User: The site on this YlxR domain-containing protein, from a Chloroflexota bacterium, is crowded with arginines and lysines, many on loops. How does a minibinder grip such long, charged side chains?

Target: MTKSRHIPLRSCIACGLKIPKRQLIRIVNTEQSSVTVDIVGREPGRGAYVCRSPNCWGQVFEKGILDRTFKQRISTKDLEPIRTYYQENVARQDS

Starting binder: SGPEENFSEEVLDLVIDLFDVAMSEEDPEELLENTDDLDEEEMEEFIEYYEILLKRVKGKMRKKVQKLQKKIKKEWYKKQKKLKQQ

Modelled complex:
């Protein structure tokens, strides 16, 4: 069976750019307040999507965007794995 | 077998979109447009994976995603009827 592909689009919570969600990084919040990077994209919960751009991630960490998006206070402990992921996987290396 | 091994990535992505949209309370228009394009086999996969993930959520999240899923099925069925009438 031949079929059209569906490309789910999401908006980056920092810049609002609407692009295929596979080009964005999903941060998921469960109802029990667990906030993590969802690398595989399979976790049920409220998703927040962020461009891979350092500008967008800078805004996410500087301006409390996750707290507003998830409508909860996100502890420094919970933010640490997310910041580590950004530093190791998103921050731009030399070209 | 594992759930993701049996379903297309497009379907898995759309089920996650269902949870995202339901929890954000954003306008579901884009989601409905995407799910309306599923064929019968894809809709079966969508519902099956949705049921699997639904077991992992409770309370308000569960209610919100169930409400949106019912709307998705209703719109999909309406479109299938129109396609049959052509």
């Amino acid at each position: 069976m031949t079929k059209s592909r569906h490309i789910p689009l999401r908006s980056c919570i920092a810049c609002g750019l609407k692009i295929p969600k596979r080009q964005l990084i999903r941060i998921v919040n469960t109802e029990q307040s667990s906030v993590t990077v969802d690398i595989v994209g399979r976790e049920p919960g409220r998703g927040a999507y962020v461009c891979r751009s350092p500008n967008c991630w800078g805004q996410v960490f500087e301006k409390g965007i996750l707290d507003r998006t998830f409508k909860q206070r996100i502890s420094t402990k919970d933010l640490e794995p997310i910041r580590t992921y950004y530093q190791e996987n998103v921050a731009r290396q030399d070209s | 077998s594992g759930p993701e091994e049996n379903f297309s990535e497009e379907v898995l992505d759309l089920v996650i979109d269902l949870f995202d949209v339901a929890m954000s309370e954003e306008d579901p228009e884009e989601l409905l447009e995407n799910t309306d394009d599923l064929d019968e086999e894809e809709m079966e996969e969508f519902i099956e994976y949705y049921e699997i993930l639904l077991k992992r959520v409770k309370g308000k999240m569960r209610k919100k995603v169930q409400k949106l899923q019912k709307k998705i099925k209703k719109e999909w069925y309406k479109k299938q009827k129109k396609l049959k009438q052509q």

Advisor: Their tips can form salt bridges and their carbon stems can pack against nonpolar groups. All structures and outcomes here are computed predictions, not measurements.

User: The first mutant changes binder glutamate 26 to lysine and leucine 38 to threonine. What happens?

Advisor: Both sit in loops, Glu26 without a lasting contact and Leu38 grazing target His6. The mutant ranks lower. Neither new residue engages the target, and binder Glu9 switches from target Arg22 to Arg42. Added positive charge may suit this basic surface poorly.

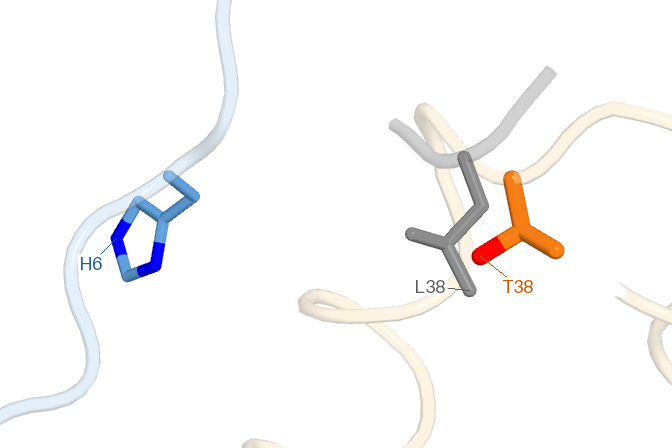
Leucine 38 to threonine beside target His6, with the old side chain gray, the new orange and target residues blue. The close-ups each come from a single predicted structure, whose polar contacts are dashed; the discussion ignores those that don't recur across predictions.

User: What about glutamate 10 to tyrosine with lysine 60 to histidine?

Advisor: Glu10, in helix 1, packs and pairs with target Arg5 and hydrogen-bonds to the His6 backbone; Lys60 has no steady partner. This is a predicted loss. Tyr10 keeps only the packing, perhaps too little compensation in this pairing.

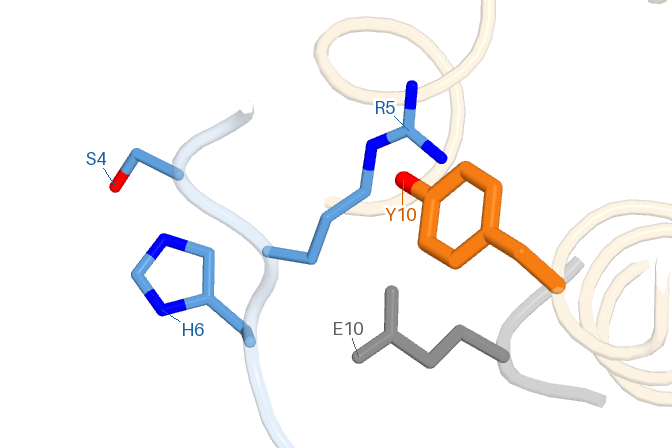
Glutamate 10 to tyrosine near target Ser4, Arg5 and His6.

User: Isoleucine 16 to methionine with tyrosine 49 to arginine?

Advisor: Binder Ile16 rests against target Arg42, which binder Tyr49 brushes from helix 3. The mutant is a much poorer predicted binder, with no reliable placement. Arg49 may repel that arginine, or flexible methionine may pack less well.

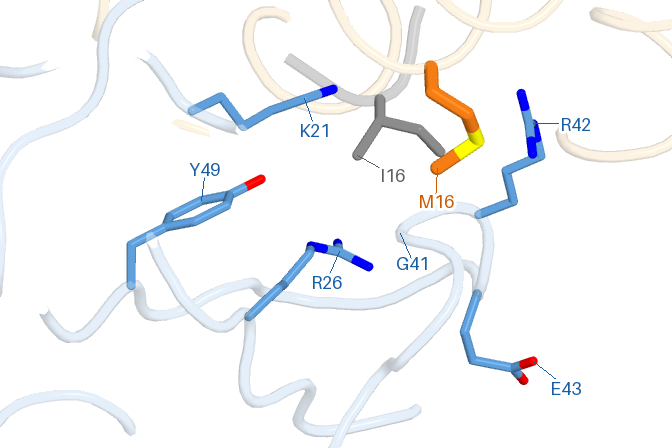
Isoleucine 16 to methionine near target Lys21, Arg26 and Arg42.

User: Glutamate 10 to phenylalanine with glutamate 33 to leucine?

Advisor: Glu10 holds target Arg5 and His6, while Glu33, in helix 2, lacks a stable contact. The result is a predicted gain, and this becomes the parent sequence. Phe10 lies against Arg5, Leu33 has no steady partner, and binder Glu9 loses its bridge to target Arg22. A ring can suit arginine, but the tyrosine mutant ranks lower, so the missing hydroxyl or the accompanying replacements may matter.

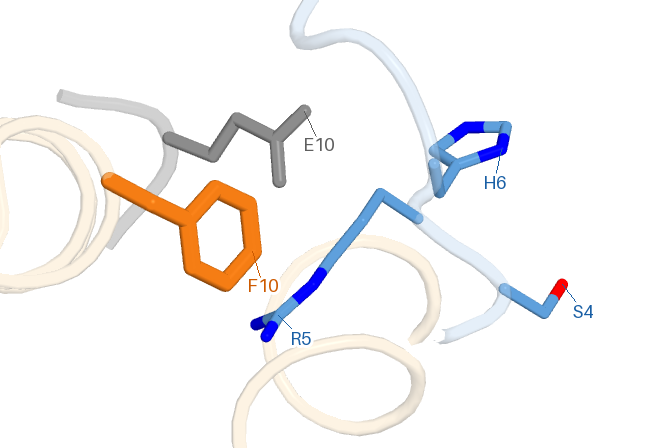
Glutamate 10 to phenylalanine near target Ser4, Arg5 and His6.

User: Aspartate 13, aspartate 20 and lysine 60 each to tyrosine, plus glutamate 30 to tryptophan?

Advisor: Asp13 pairs with target Lys21 and Arg42. Asp20 bridges target Arg10 and Arg26 and hydrogen-bonds to target Tyr49 and the Gly47 backbone. Glu30 contacts target His6 and Leu9, and Lys60 skims target Glu31. The predicted loss is large, leaving no dependable pose. Trading three interface acids for bulky rings probably dismantles the charge pairing.

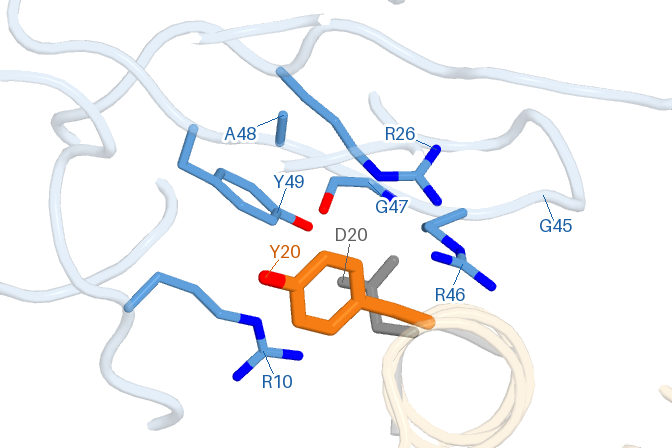
Aspartate 20 to tyrosine, overlaid on the earlier pose, near target Arg10, Arg26 and Tyr49.

User: Phenylalanine 10 to tryptophan with asparagine 34 to histidine?

Advisor: Phe10 leans on target Arg5; Asn34, in helix 2, packs against target His6 and hydrogen-bonds to its backbone. This ranks far lower, and its placement is uncertain. Either larger side chain could crowd that target loop.

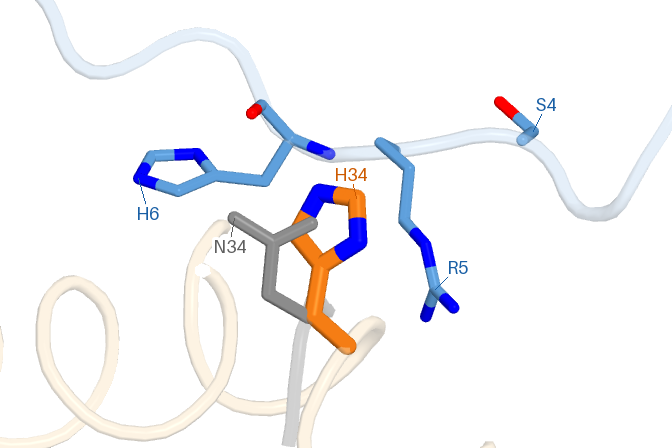
Asparagine 34 to histidine beside target Ser4, Arg5 and His6.

User: Leucine 38 to aspartate with aspartate 39 to asparagine?

Advisor: In this binder loop, Leu38 has no regular partner and Asp39 pairs with target Lys3. A large predicted loss follows, without a trustworthy pose. An acid moved one position along apparently cannot substitute.

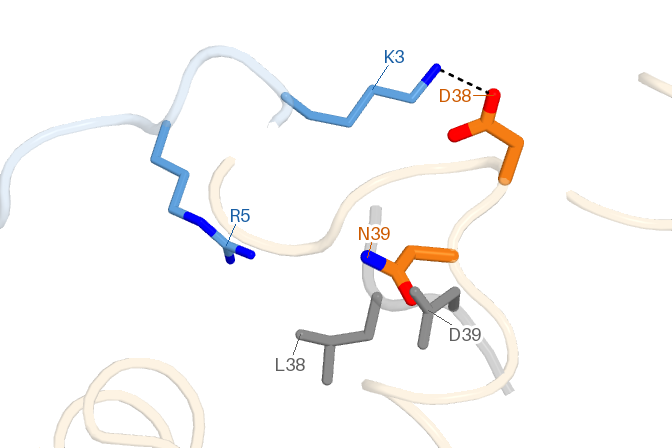
Leucine 38 to aspartate and aspartate 39 to asparagine near target Lys3 and Arg5.

User: Glutamate 9 to aspartate with leucine 12 to aspartate?

Advisor: Both meet target Arg42 from helix 1, Glu9 by charge and Leu12 by packing. The mutant ranks much lower. Both aspartates nevertheless form salt bridges with Arg42, while binder Asp17 leaves target Pro8. The contacts hardly explain the drop; aspartate's low helix propensity might.

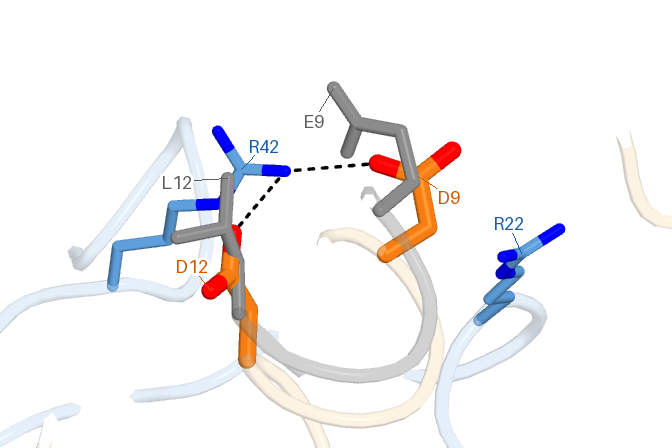
Glutamate 9 and leucine 12, each to aspartate, near target Arg22 and Arg42.

User: Isoleucine 16 to tryptophan with aspartate 39 to phenylalanine?

Advisor: Ile16 touches target Arg42, and Asp39 bridges to target Lys3. This is a poorer predicted binder. Trp16 reaches both Arg42 and Pro44, and Phe39 merely packs against Lys3. Despite new contacts elsewhere, binder Phe19 and Leu53 lose target Pro44, and Met23 loses its packing with target Arg46, suggesting that the big ring displaces its neighbours.

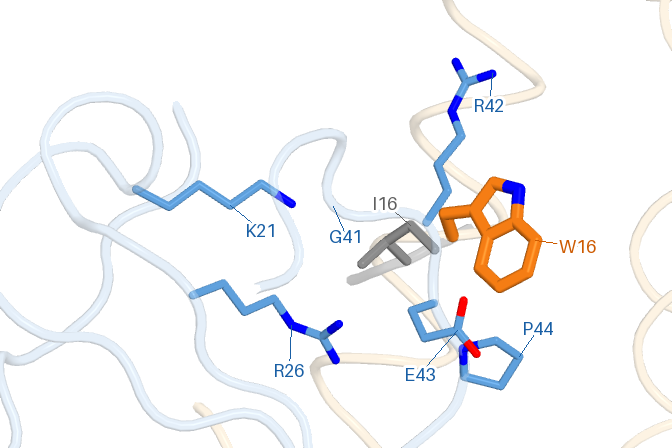
Isoleucine 16 to tryptophan near target Arg42, Glu43 and Pro44.

User: Phenylalanine 10 to glutamate, leucine 12 to methionine, glutamate 30 to serine and isoleucine 72 to valine?

Advisor: Phe10 and Leu12 cover target Arg5 and Arg42 respectively, Glu30 hydrogen-bonds to target His6 and the Leu9 backbone, and Ile72 makes no lasting contact. The mutant ranks lower. Met12 keeps the packing, but Ser30 scarcely reaches His6. Glu10 bridges to Arg5 as binder Glu42 loses that bridge, so the acids may compete here.

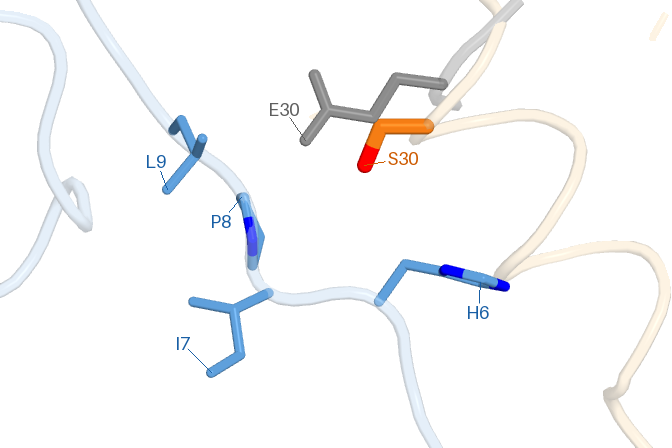
Glutamate 30 to serine beside target His6, Pro8 and Leu9.

User: Phenylalanine 19 to histidine, aspartate 20 to glutamate, glutamate 42 to lysine and tyrosine 49 to serine?

Advisor: Phe19 covers target Pro44, Asp20 pairs with target Arg10 and Arg26, Glu42 with target Lys3 and Arg5, and binder Tyr49 skims target Arg42. The predicted loss is large, and no clear pose emerges. Lys42 would face like charges, a plausible contributor.

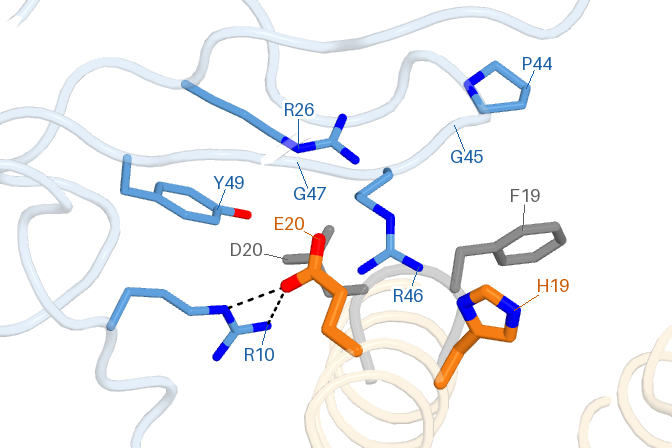
Aspartate 20 to glutamate and phenylalanine 19 to histidine near target Arg10, Arg26 and Pro44.

User: Leucine 12 to methionine, glutamate 30 to threonine, aspartate 37 to glutamate and lysine 79 to arginine?

Advisor: Leu12 meets target Arg42, Glu30 holds target His6 and Leu9, Asp37 grazes target Lys3 and Ser4, and Lys79 has no steady partner. This is a better predicted binder and becomes the parent sequence. Thr30 nestles against target His6 and Pro8, binder Glu26 gains packing with target Arg10, and the other replacements leave their contacts unchanged. Threonine's methyl group may suit those rings, though no mutant isolates it.

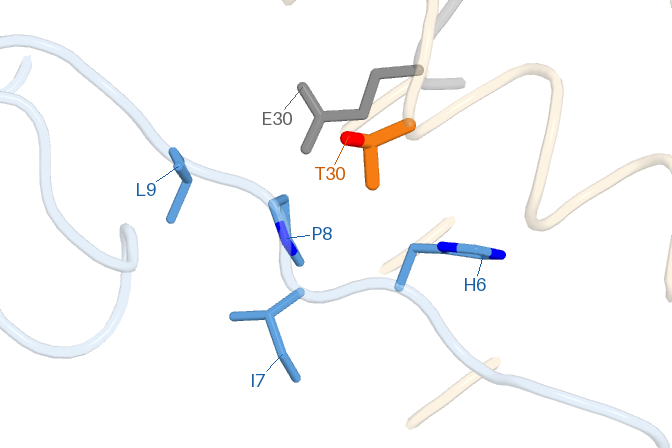
Glutamate 30 to threonine beside target His6, Pro8 and Leu9.

User: Phenylalanine 10 to glutamate, aspartate 27 to glycine, leucine 53 to glutamine and isoleucine 72 to leucine?

Advisor: Phe10 rests on target Arg5 and Leu53, in helix 3, on target Pro44; the others lack lasting contacts. The mutant ranks lower. Glu10 adds a bridge to Arg5 and Gln53 still touches Pro44, but binder Asp13, Asp17 and Met23 lose target Arg22, Pro8 and Gly45 respectively. Polar replacements may seat helix 1 less snugly.

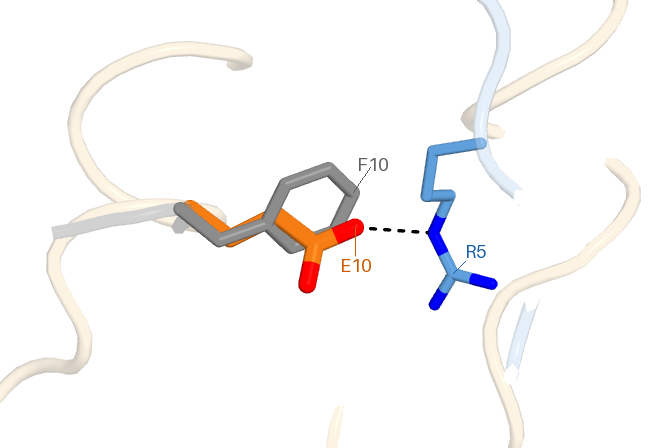
Phenylalanine 10 to glutamate beside target Arg5.

User: Asparagine 6, phenylalanine 10 and methionine 61 each to glutamate, plus arginine 79 to lysine?

Advisor: Phe10 covers target Arg5, while Met61, in helix 4, lies against target Thr30, Glu31 and Arg46. The others have no regular partners. This is a far poorer predicted binder, with uncertain placement. Glu61 may sacrifice packing and repel target Glu31.

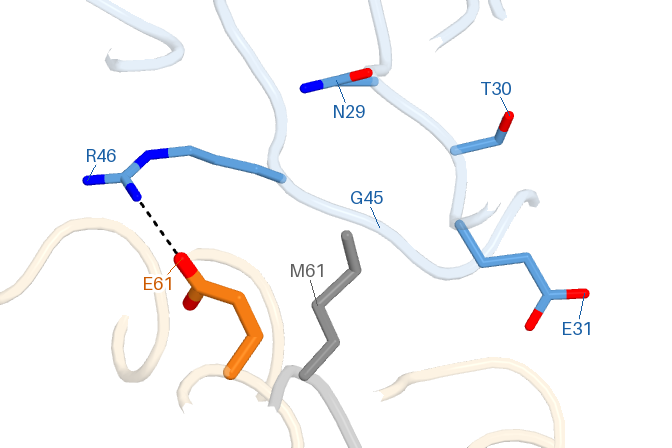
Methionine 61 to glutamate near target Thr30, Glu31 and Arg46.

User: Isoleucine 16 to tyrosine, phenylalanine 19 to methionine, asparagine 34 to tyrosine and glutamate 42 to tryptophan?

Advisor: The first three touch target Arg42, Pro44 and His6 respectively, and Glu42 bridges target Lys3 and Arg5. The mutant ranks far lower and cannot be placed reliably. Added bulk and lost charge could both contribute.

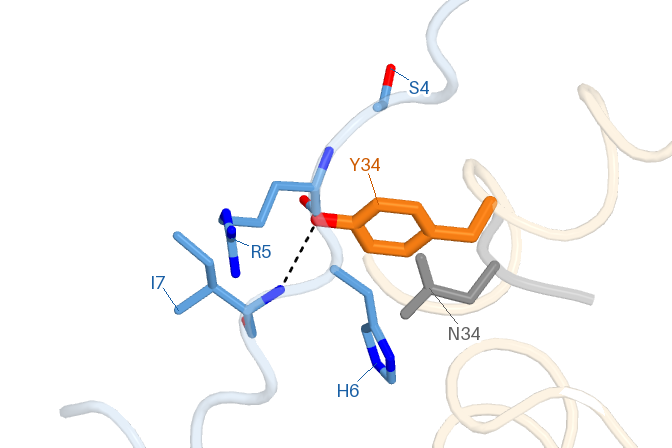
Asparagine 34 to tyrosine near target Arg5, His6 and Ile7.

User: Glutamate 9 to aspartate with aspartate 17 to alanine?

Advisor: Glu9 pairs with target Arg42; Asp17 bridges target Arg10 and Lys21 and touches Pro8. A large predicted loss results, with no settled pose. Alanine cannot form those bridges, although Asp9, present in another large loss, may share responsibility.

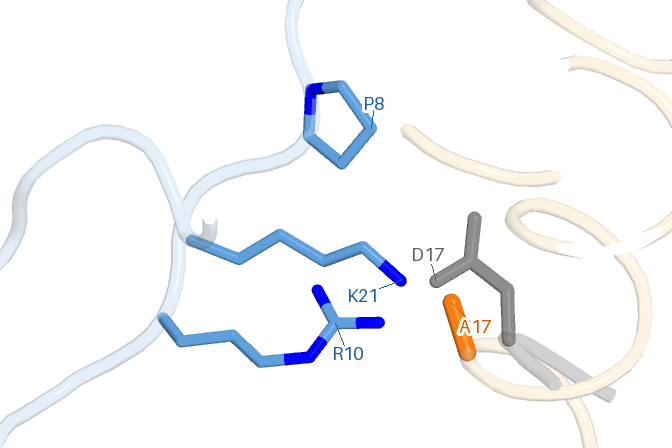
Aspartate 17 to alanine near target Pro8, Arg10 and Lys21.

User: Aspartate 39 to serine with lysine 63 to arginine?

Advisor: Asp39 pairs with target Lys3, and Lys63 has no stable contact. This ranks much lower. Ser39 only brushes Lys3, while binder Glu26 and Val57 lose target Arg10 and Pro44 respectively. The missing acid is the likelier cause, since every mutant removing it ranks lower.

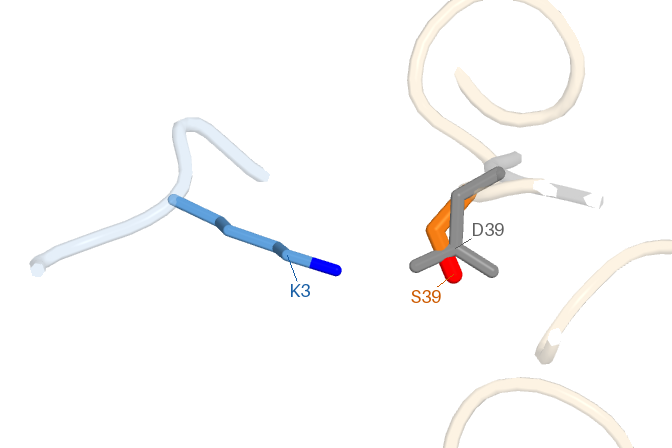
Aspartate 39 to serine beside target Lys3.

User: Which design ranks highest, and what does this target want?

Advisor: The design carrying Phe10, Met12, Thr30, Leu33, Glu37 and Arg79 ranks far higher than the start, with a confidently predicted interface.

Its sequence: SGPEENFSEFVMDLVIDLFDVAMSEEDPETLLLNTDELDEEEMEEFIEYYEILLKRVKGKMRKKVQKLQKKIKKEWYKRQKKLKQQ

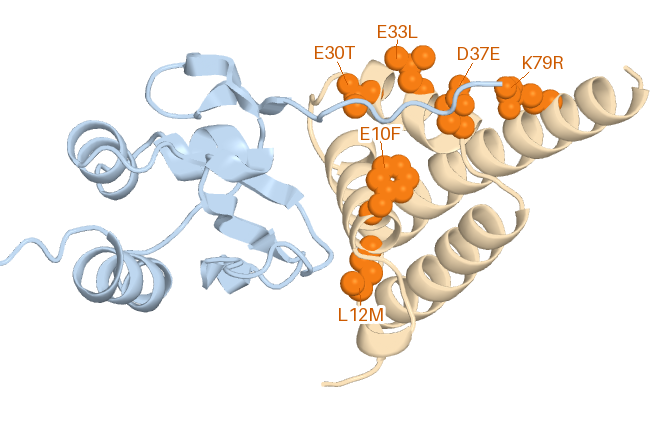
The whole final complex, with the target pale blue, the binder pale orange and side chains differing from the start as orange spheres.

The predictions favor an acidic stripe along binder helix 1, with Glu9, Asp13, Asp17 and Asp20 facing target Arg10, Lys21, Arg22, Arg26 and Arg42. They also favor acids at binder 39 and 42 for target Lys3 and Arg5. Nonpolar groups complete the modelled grip: Phe10 on target Arg5, Met12 and Ile16 on target Arg42, Phe19 and Leu53 on target Pro44, and Met23 and Met61 on target Arg46. Compact Thr30 and Asn34 appear to suit target His6.

Because replacements come in groups, individual credit is uncertain. The predictions disfavor removing the bridging acids, placing positive charge opposite the basic loops, putting acids at 12 or 61, and adding rings at 16 or 34.